Student: A tryptophan stands out in this site on the Microbulbifer methylated-DNA--protein-cysteine methyltransferase. The target sequence is MLTAICQVLARIPAGRVITYGDLAAMAGYPRAARRAGQALRQLPADTALPWHRVINASGRISLPEPAAQRQRERLEREGVIAIGGRIDLGRFRWQP

The 64-residue minibinder starts as SSEEERKFIQWVLAYGFYKHSKEELEELKKNGGSEEDIREVEETIKEFEEYLEEVEREEAAKNQ

Predicted starting complex, target first:
């Protein structure tokens, strides 16, 4: 069975992003992201999950290199534009 | 492999949630958040730190 986090991730359309706070809230953990660790251990072996569509609340990639470059490249291929390292959440935030 | 990609995704999401929780803590302290809210976020950070250490330890063991 997919975790709630995987279910939300799978729904994010190409060309859109959410924040980590959005992901937790949509997955049913609005104030207690600590349960996300247990859910992460249950991730399926599906390599298609769009992890790259989740960014921080300021519109920036928070991962260290080289993962940050991998995320940037995937977002750029989907038309998600960063200016000065910031993605405009007003433009790109997924509003389901 | 599928298992390696799954572990990468687990690490990426855990790291992202960890950094998010650190930012939440800073906002709570700056804006006078309740002691209960601060403690809950501090526990969340600790749980992610422990999880990240576990994942890194497992990866190190594979590389021996």
């Amino acid at each position: 069975m997919l975790t709630a986090i995987c279910q939300v991730l799978a729904r994010i359309p190409a060309g859109r992003v959410i924040t980590y706070g959005d992901l937790a809230a949509m997955a049913g953990y609005p104030r207690a992201a600590r349960r996300a660790g247990q859910a992460l251990r249950q991730l399926p072996a599906d390599t298609a999950l769009p992890w790259h569509r989740v960014i921080n609340a300021s519109g920036r990639i928070s991962l260290p290199e080289p993962a940050a470059q991998r995320q940037r490249e995937r977002l750029e291929r989907e038309g998600v534009i960063a200016i000065g390292g910031r993605i405009d959440l007003g433009r790109f935030r997924w509003q389901p | 492999s599928s298992e390696e990609e799954r572990k990468f995704i687990q690490w990426v999401l855990a790291y992202g949630f960890y950094k998010h929780s650190k930012e939440e803590l800073e906002e709570l302290k700056k804006n006078g958040g309740s002691e209960e809210d601060i403690r809950e976020v501090e526990e969340t950070i600790k749980e992610f730190e422990e999880y990240l250490e576990e994942v890194e330890r497992e990866e190190a063991a594979k590389n021996q």

Tutor: That is the target's Trp51, which lies against the binder's first helix. Every structure and outcome here is a computed prediction, untested by experiment.

Student: In the binder, Arg6 touches target Leu43 to Ala45, Gln10 hydrogen-bonds to the backbone of target Leu40, and Phe17 rests on target Tyr20, Leu23 and Ala36. What would you expect from R6Q+Q10M+F17V?

Tutor: Expect far weaker binding. No reliable pose emerges, so the blame can't be assigned.

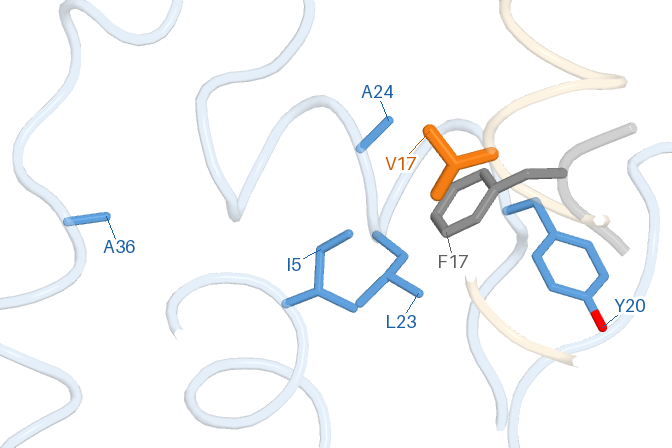
F17V near target Tyr20, Leu23 and Ala36, with old side chains gray, new ones orange and target residues blue. These views use one predicted model apiece and draw its polar contacts as dashes; the description keeps to bonds found in a majority of the models.

Student: Would Q10R+V12I+Y15F be preferred? Binder Val12 touches target Trp51 and Leu63, and Tyr15 touches target Leu63 and Pro64.

Tutor: No, the starting design is predicted to bind far better. Arg10 keeps the backbone hydrogen bond and the other two keep their partners, so the contacts hardly explain it.

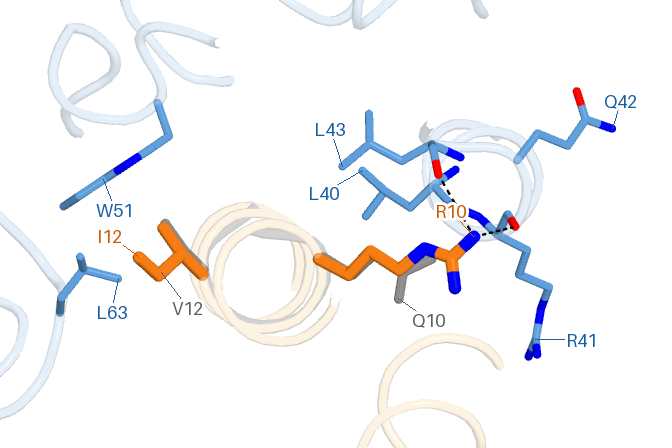
Q10R and V12I with target Leu40, Leu43, Trp51 and Leu63.

Student: Would F17W+E54Y strengthen the grip? Binder Glu54 forms a salt bridge with target Arg41.

Tutor: No, the modelled grip weakens. Trp17 additionally reaches target Ile5 and Ala24, but Tyr54 only grazes Arg41. The lost charge pair may outweigh the extra packing.

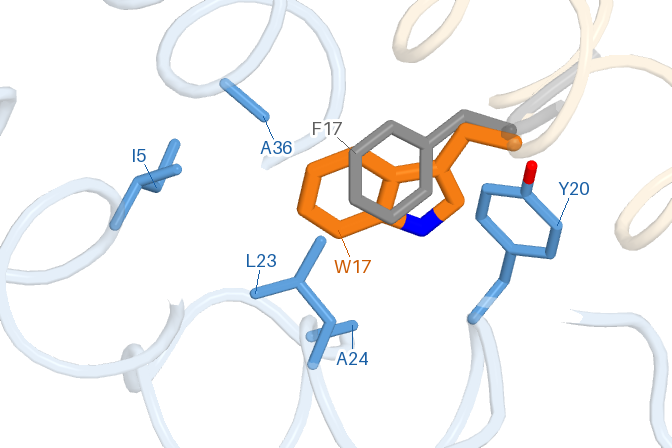
F17W among target Ile5, Tyr20, Leu23, Ala24 and Ala36.

Student: What about V12A+E47D? Binder Glu47, in the second helix, leans on target Arg34.

Tutor: Expect stronger binding, probably. Ala12 touches only Leu63, while the shorter Asp47 forms a salt bridge with Arg34. Either could be responsible, and both carry forward in the best design so far.

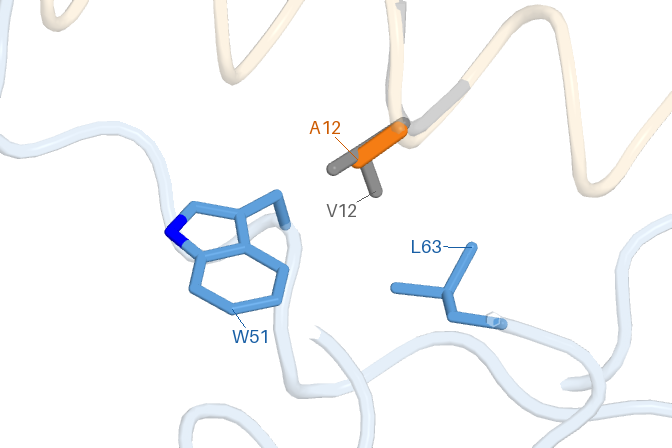
V12A beside target Trp51 and Leu63.

Student: Is F8E+Q10Y+Y51D preferable? Binder Phe8 lies against target Trp51, Ala67 and Arg70, and binder Tyr51 against target Arg41.

Tutor: No, predicted binding is weaker. Glu8 pairs with Arg70 and Asp51 with Arg41, but binder Glu5 loses its bridges to target Arg70 and Arg74, and Tyr10 lacks the backbone hydrogen bond. The new charge pairs may not repay those losses and the missing Phe8 ring.

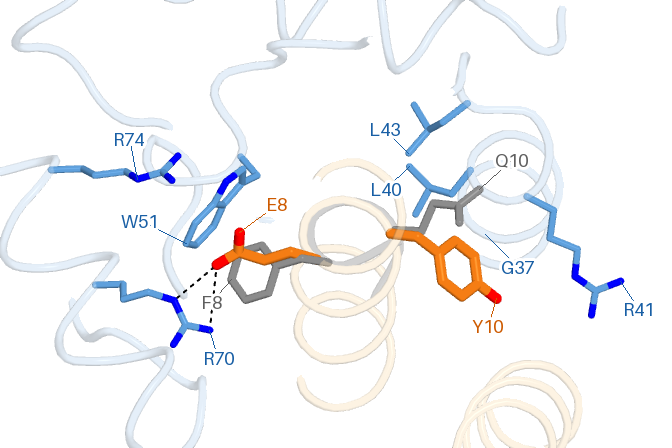
Q10Y and F8E with target Leu40, Arg41, Trp51 and Arg70.

Student: Does F8L+F17Y+E23R tighten the hold? Binder Glu23 just brushes target Asn56.

Tutor: No, the predicted hold is far weaker. Leu8 keeps only Trp51, and Arg23 makes little contact. Tyr17 hydrogen-bonds to the backbone of target Ala24 but leaves Leu40. Reduced nonpolar packing is a plausible cause.

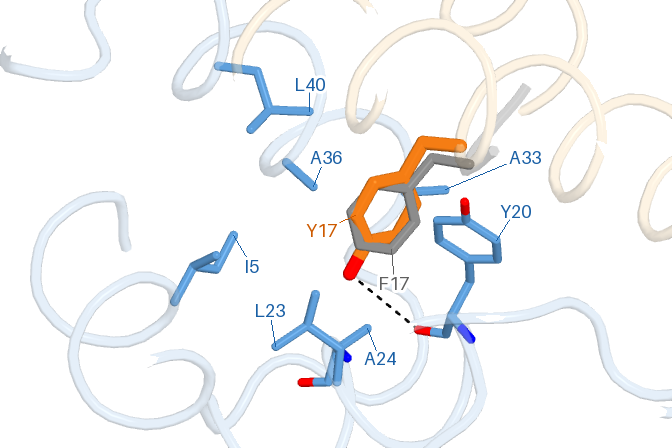
F17Y near target Tyr20, Leu23, Ala24 and Leu40.

Student: And F17M+T44D+D47E? Binder Thr44 sits on target Ala33 and Arg34.

Tutor: Expect roughly unchanged binding. Met17 touches just Tyr20 and Ala24, Asp44 keeps Arg34, and Glu47 loses the salt bridge. Binder His20 gains target Gly21, but the contacts don't show why the losses are tolerated. The variant isn't kept.

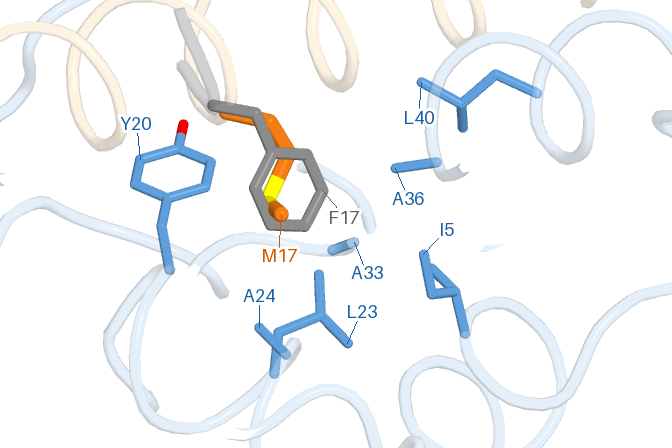
F17M near target Tyr20, Leu23 and Ala24.

Student: Would G16A+E23D+E40K be favored? Binder Gly16 skims target Tyr20, Ser62 and Leu63, and Glu40 skims target Arg31.

Tutor: No, the best design so far is predicted to bind better. Ala16 meets Tyr20, while Asp23 and Lys40 find no lasting partner and Phe17 loses Ala36. The added methyl may crowd the helix, or lysine may be unwelcome near arginines.

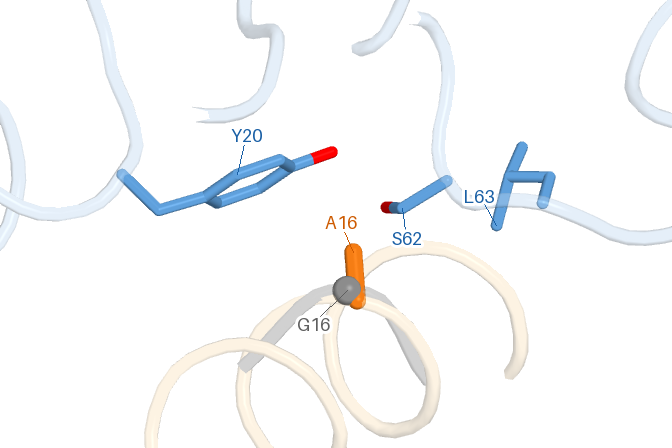
G16A beside target Tyr20, Ser62 and Leu63.

Student: Binder His20 rests on target Tyr20. Would F8R+F17M+H20R strengthen the grip?

Tutor: No, the predicted grip is much weaker, with no dependable pose. Met17 was tolerated in another combination, so suspicion falls on the arginines, which replace rings and bring positive charge to an arginine-rich site.

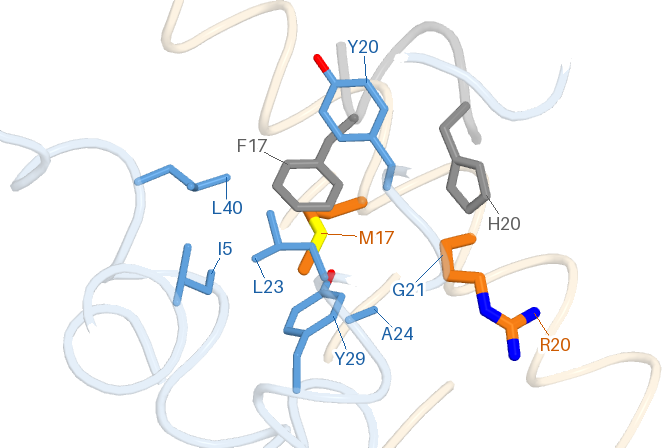
F17M and H20R near target Tyr20, Gly21, Leu23 and Ala24.

Student: What should R6K+Q10P+D47Y do? Binder Arg6 now hydrogen-bonds to the backbone of target Leu43, and Asp47 pairs with target Arg34.

Tutor: Expect weaker binding, likely. Tyr47 hydrogen-bonds to target Gly37, Gln38 and Arg41 but gives up the salt bridge. Lys6 and Pro10 both lose their backbone hydrogen bonds, and proline may also distort the helix.

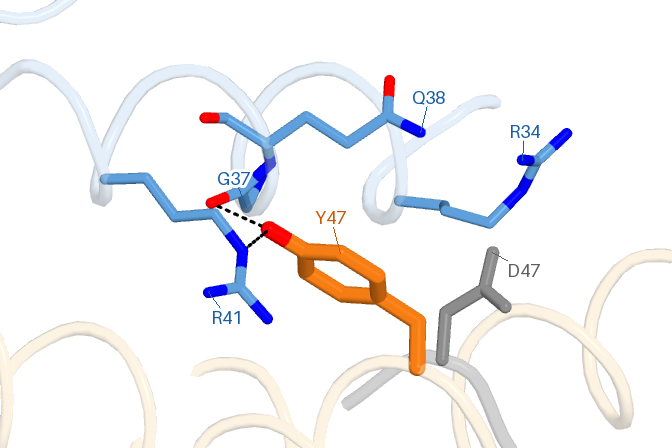
D47Y with target Arg34, Gly37, Gln38 and Arg41.

Student: Is K19V+E40D preferred? Binder Lys19 touches target Ser62.

Tutor: No, neither design is predicted to bind better. Val19 keeps Ser62 and Asp40 has no regular contact, so little seems to change. Neither substitution is adopted here.

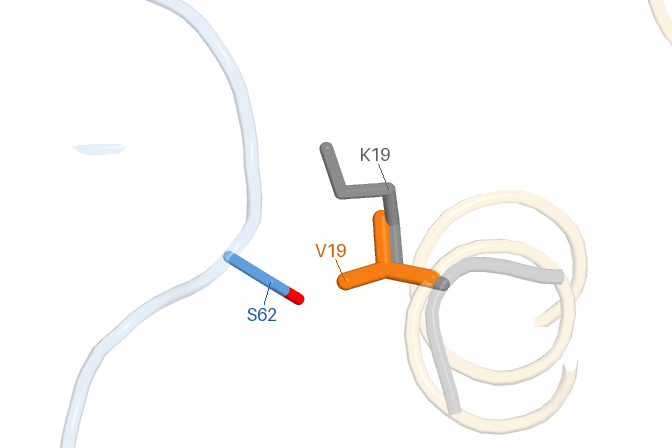
K19V beside target Ser62.

Student: Would A14S+E40D+T44A firm things up? Binder Ala14 grazes target Leu40, while Glu40 and Thr44 lie along target Arg31 to Arg34.

Tutor: Yes, modelled binding strengthens, and all three carry forward. Ser14 remains marginal and Ala44 keeps Ala33 and Arg34, but Asp40 now hydrogen-bonds to the backbone of both. Asp40 made no such bonds alongside Thr44, so perhaps the smaller alanine lets it approach.

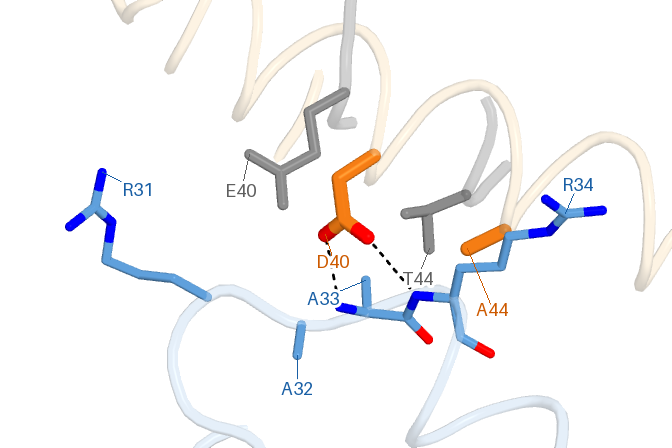
E40D and T44A along target Arg31, Ala32, Ala33 and Arg34.

Student: What would you expect of Y18R+K19V+S34P? Binder Tyr18 has no stable contact, Lys19 now only brushes target Ser62, and Ser34, in the binder's loop, brushes target Arg31.

Tutor: Expect much weaker binding, with no trustworthy pose. Val19 was tolerated earlier, so Arg18 or Pro34 may disturb the binder's own fold, though the contacts can't tell us.

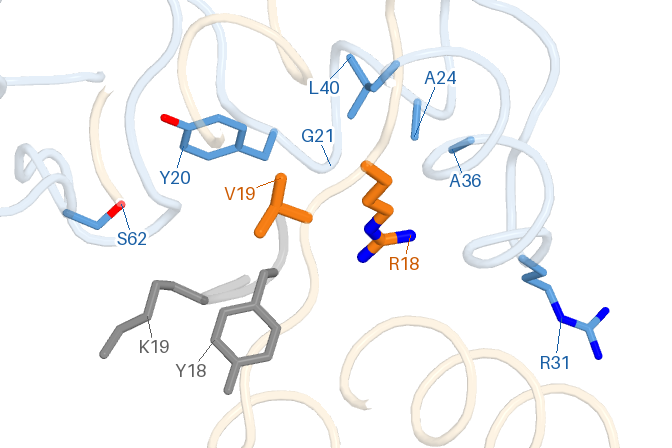
Y18R and K19V, overlaid on the earlier design's pose, with target Tyr20, Ala24 and Ser62.

Student: Would F8L+D40N+D47N be the better choice? Binder Asp40 holds the target backbone, and Asp47 now bridges target Arg34 and Arg41.

Tutor: No, it is predicted to bind less well. Leu8 again loses Ala67 and Arg70, Asn40 disengages, and Asn47 hardly reaches either arginine. The amides are similar in size to the acids, which suggests charge matters, although the lost ring could contribute.

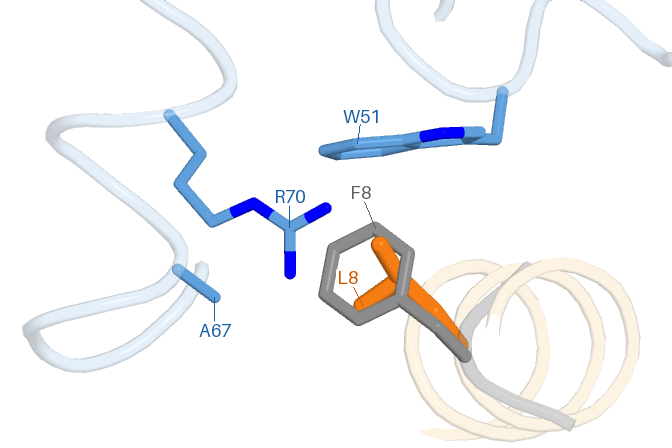
F8L near target Trp51, Ala67 and Arg70.

Student: Does R6E+D37E+A44N improve the grip? Binder Arg6 touches target Pro44 and Ala45, Asp37 pairs with target Arg31, and Ala44 sits on target Ala33 and Arg34.

Tutor: No, the computed grip loosens. Glu6 shifts to Ala45 and Thr47, Glu37 loses the salt bridge, and Asn44 keeps only Ala33. Binder Phe17 also loses target Ala33, Ala36 and Gly37, so the longer side chains at 37 and 44 may push the binder away.

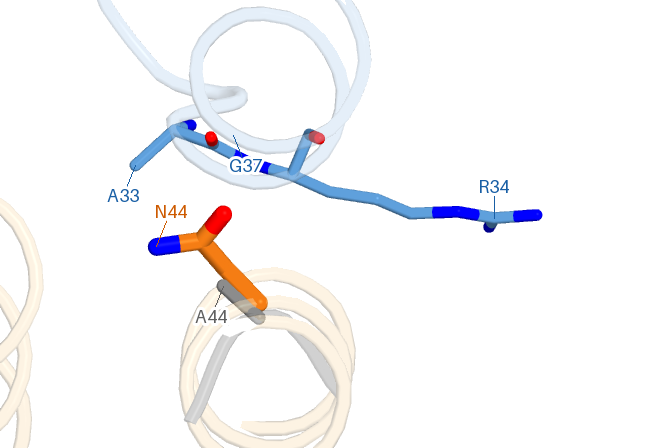
A44N beside target Ala33, Arg34 and Gly37.

Student: And K19V+G33A+F48L? Binder Lys19 skims target Ser62, Gly33 in the loop has no lasting contact, and Phe48 skims target Arg41.

Tutor: Expect stronger binding, probably, so all three stay. Val19 settles against Ser62, and binder Glu23 gains a hydrogen bond to target Asn56. Ala33 and Leu48 add no contacts, and Val19 brought no gain in an earlier pairing, so the cause is uncertain.

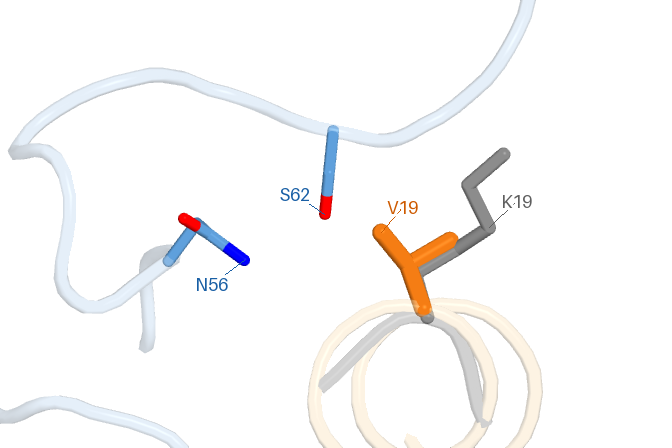
K19V with target Asn56 and Ser62.

Student: Which design is best overall?

Tutor: That one, predicted to bind far better than the start, with a confidently modelled interface. It carries V12A+A14S+K19V+G33A+E40D+T44A+E47D+F48L and reads SSEEERKFIQWALSYGFYVHSKEELEELKKNGASEEDIRDVEEAIKDLEEYLEEVEREEAAKNQ

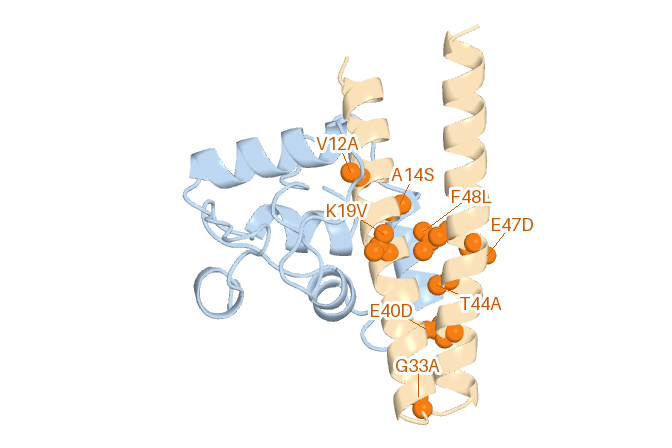
The final complex, with the target pale blue, the binder pale orange and side chains that differ from the start as orange spheres.

Student: So what does this target want from a binder?

Tutor: The predictions favor a largely nonpolar face on the first helix: Phe8 and Ile9 against target Trp51, a small Ala12 on Leu63, Leu13 on Leu40, Tyr15 on Pro64, and Phe17 between Tyr20 and Leu40, where methionine also seems tolerable. On the second helix they favor short acids, with Asp37 pairing with target Arg31, Asp40 on the backbone of Ala33 and Arg34, and Asp47 pairing with Arg34, plus a small Ala44 in between.

They disfavor replacing binder Phe8 or Gln10, neutralizing those acids, and introducing arginine or proline. Every variant combined substitutions, so these preferences are inferences about each position.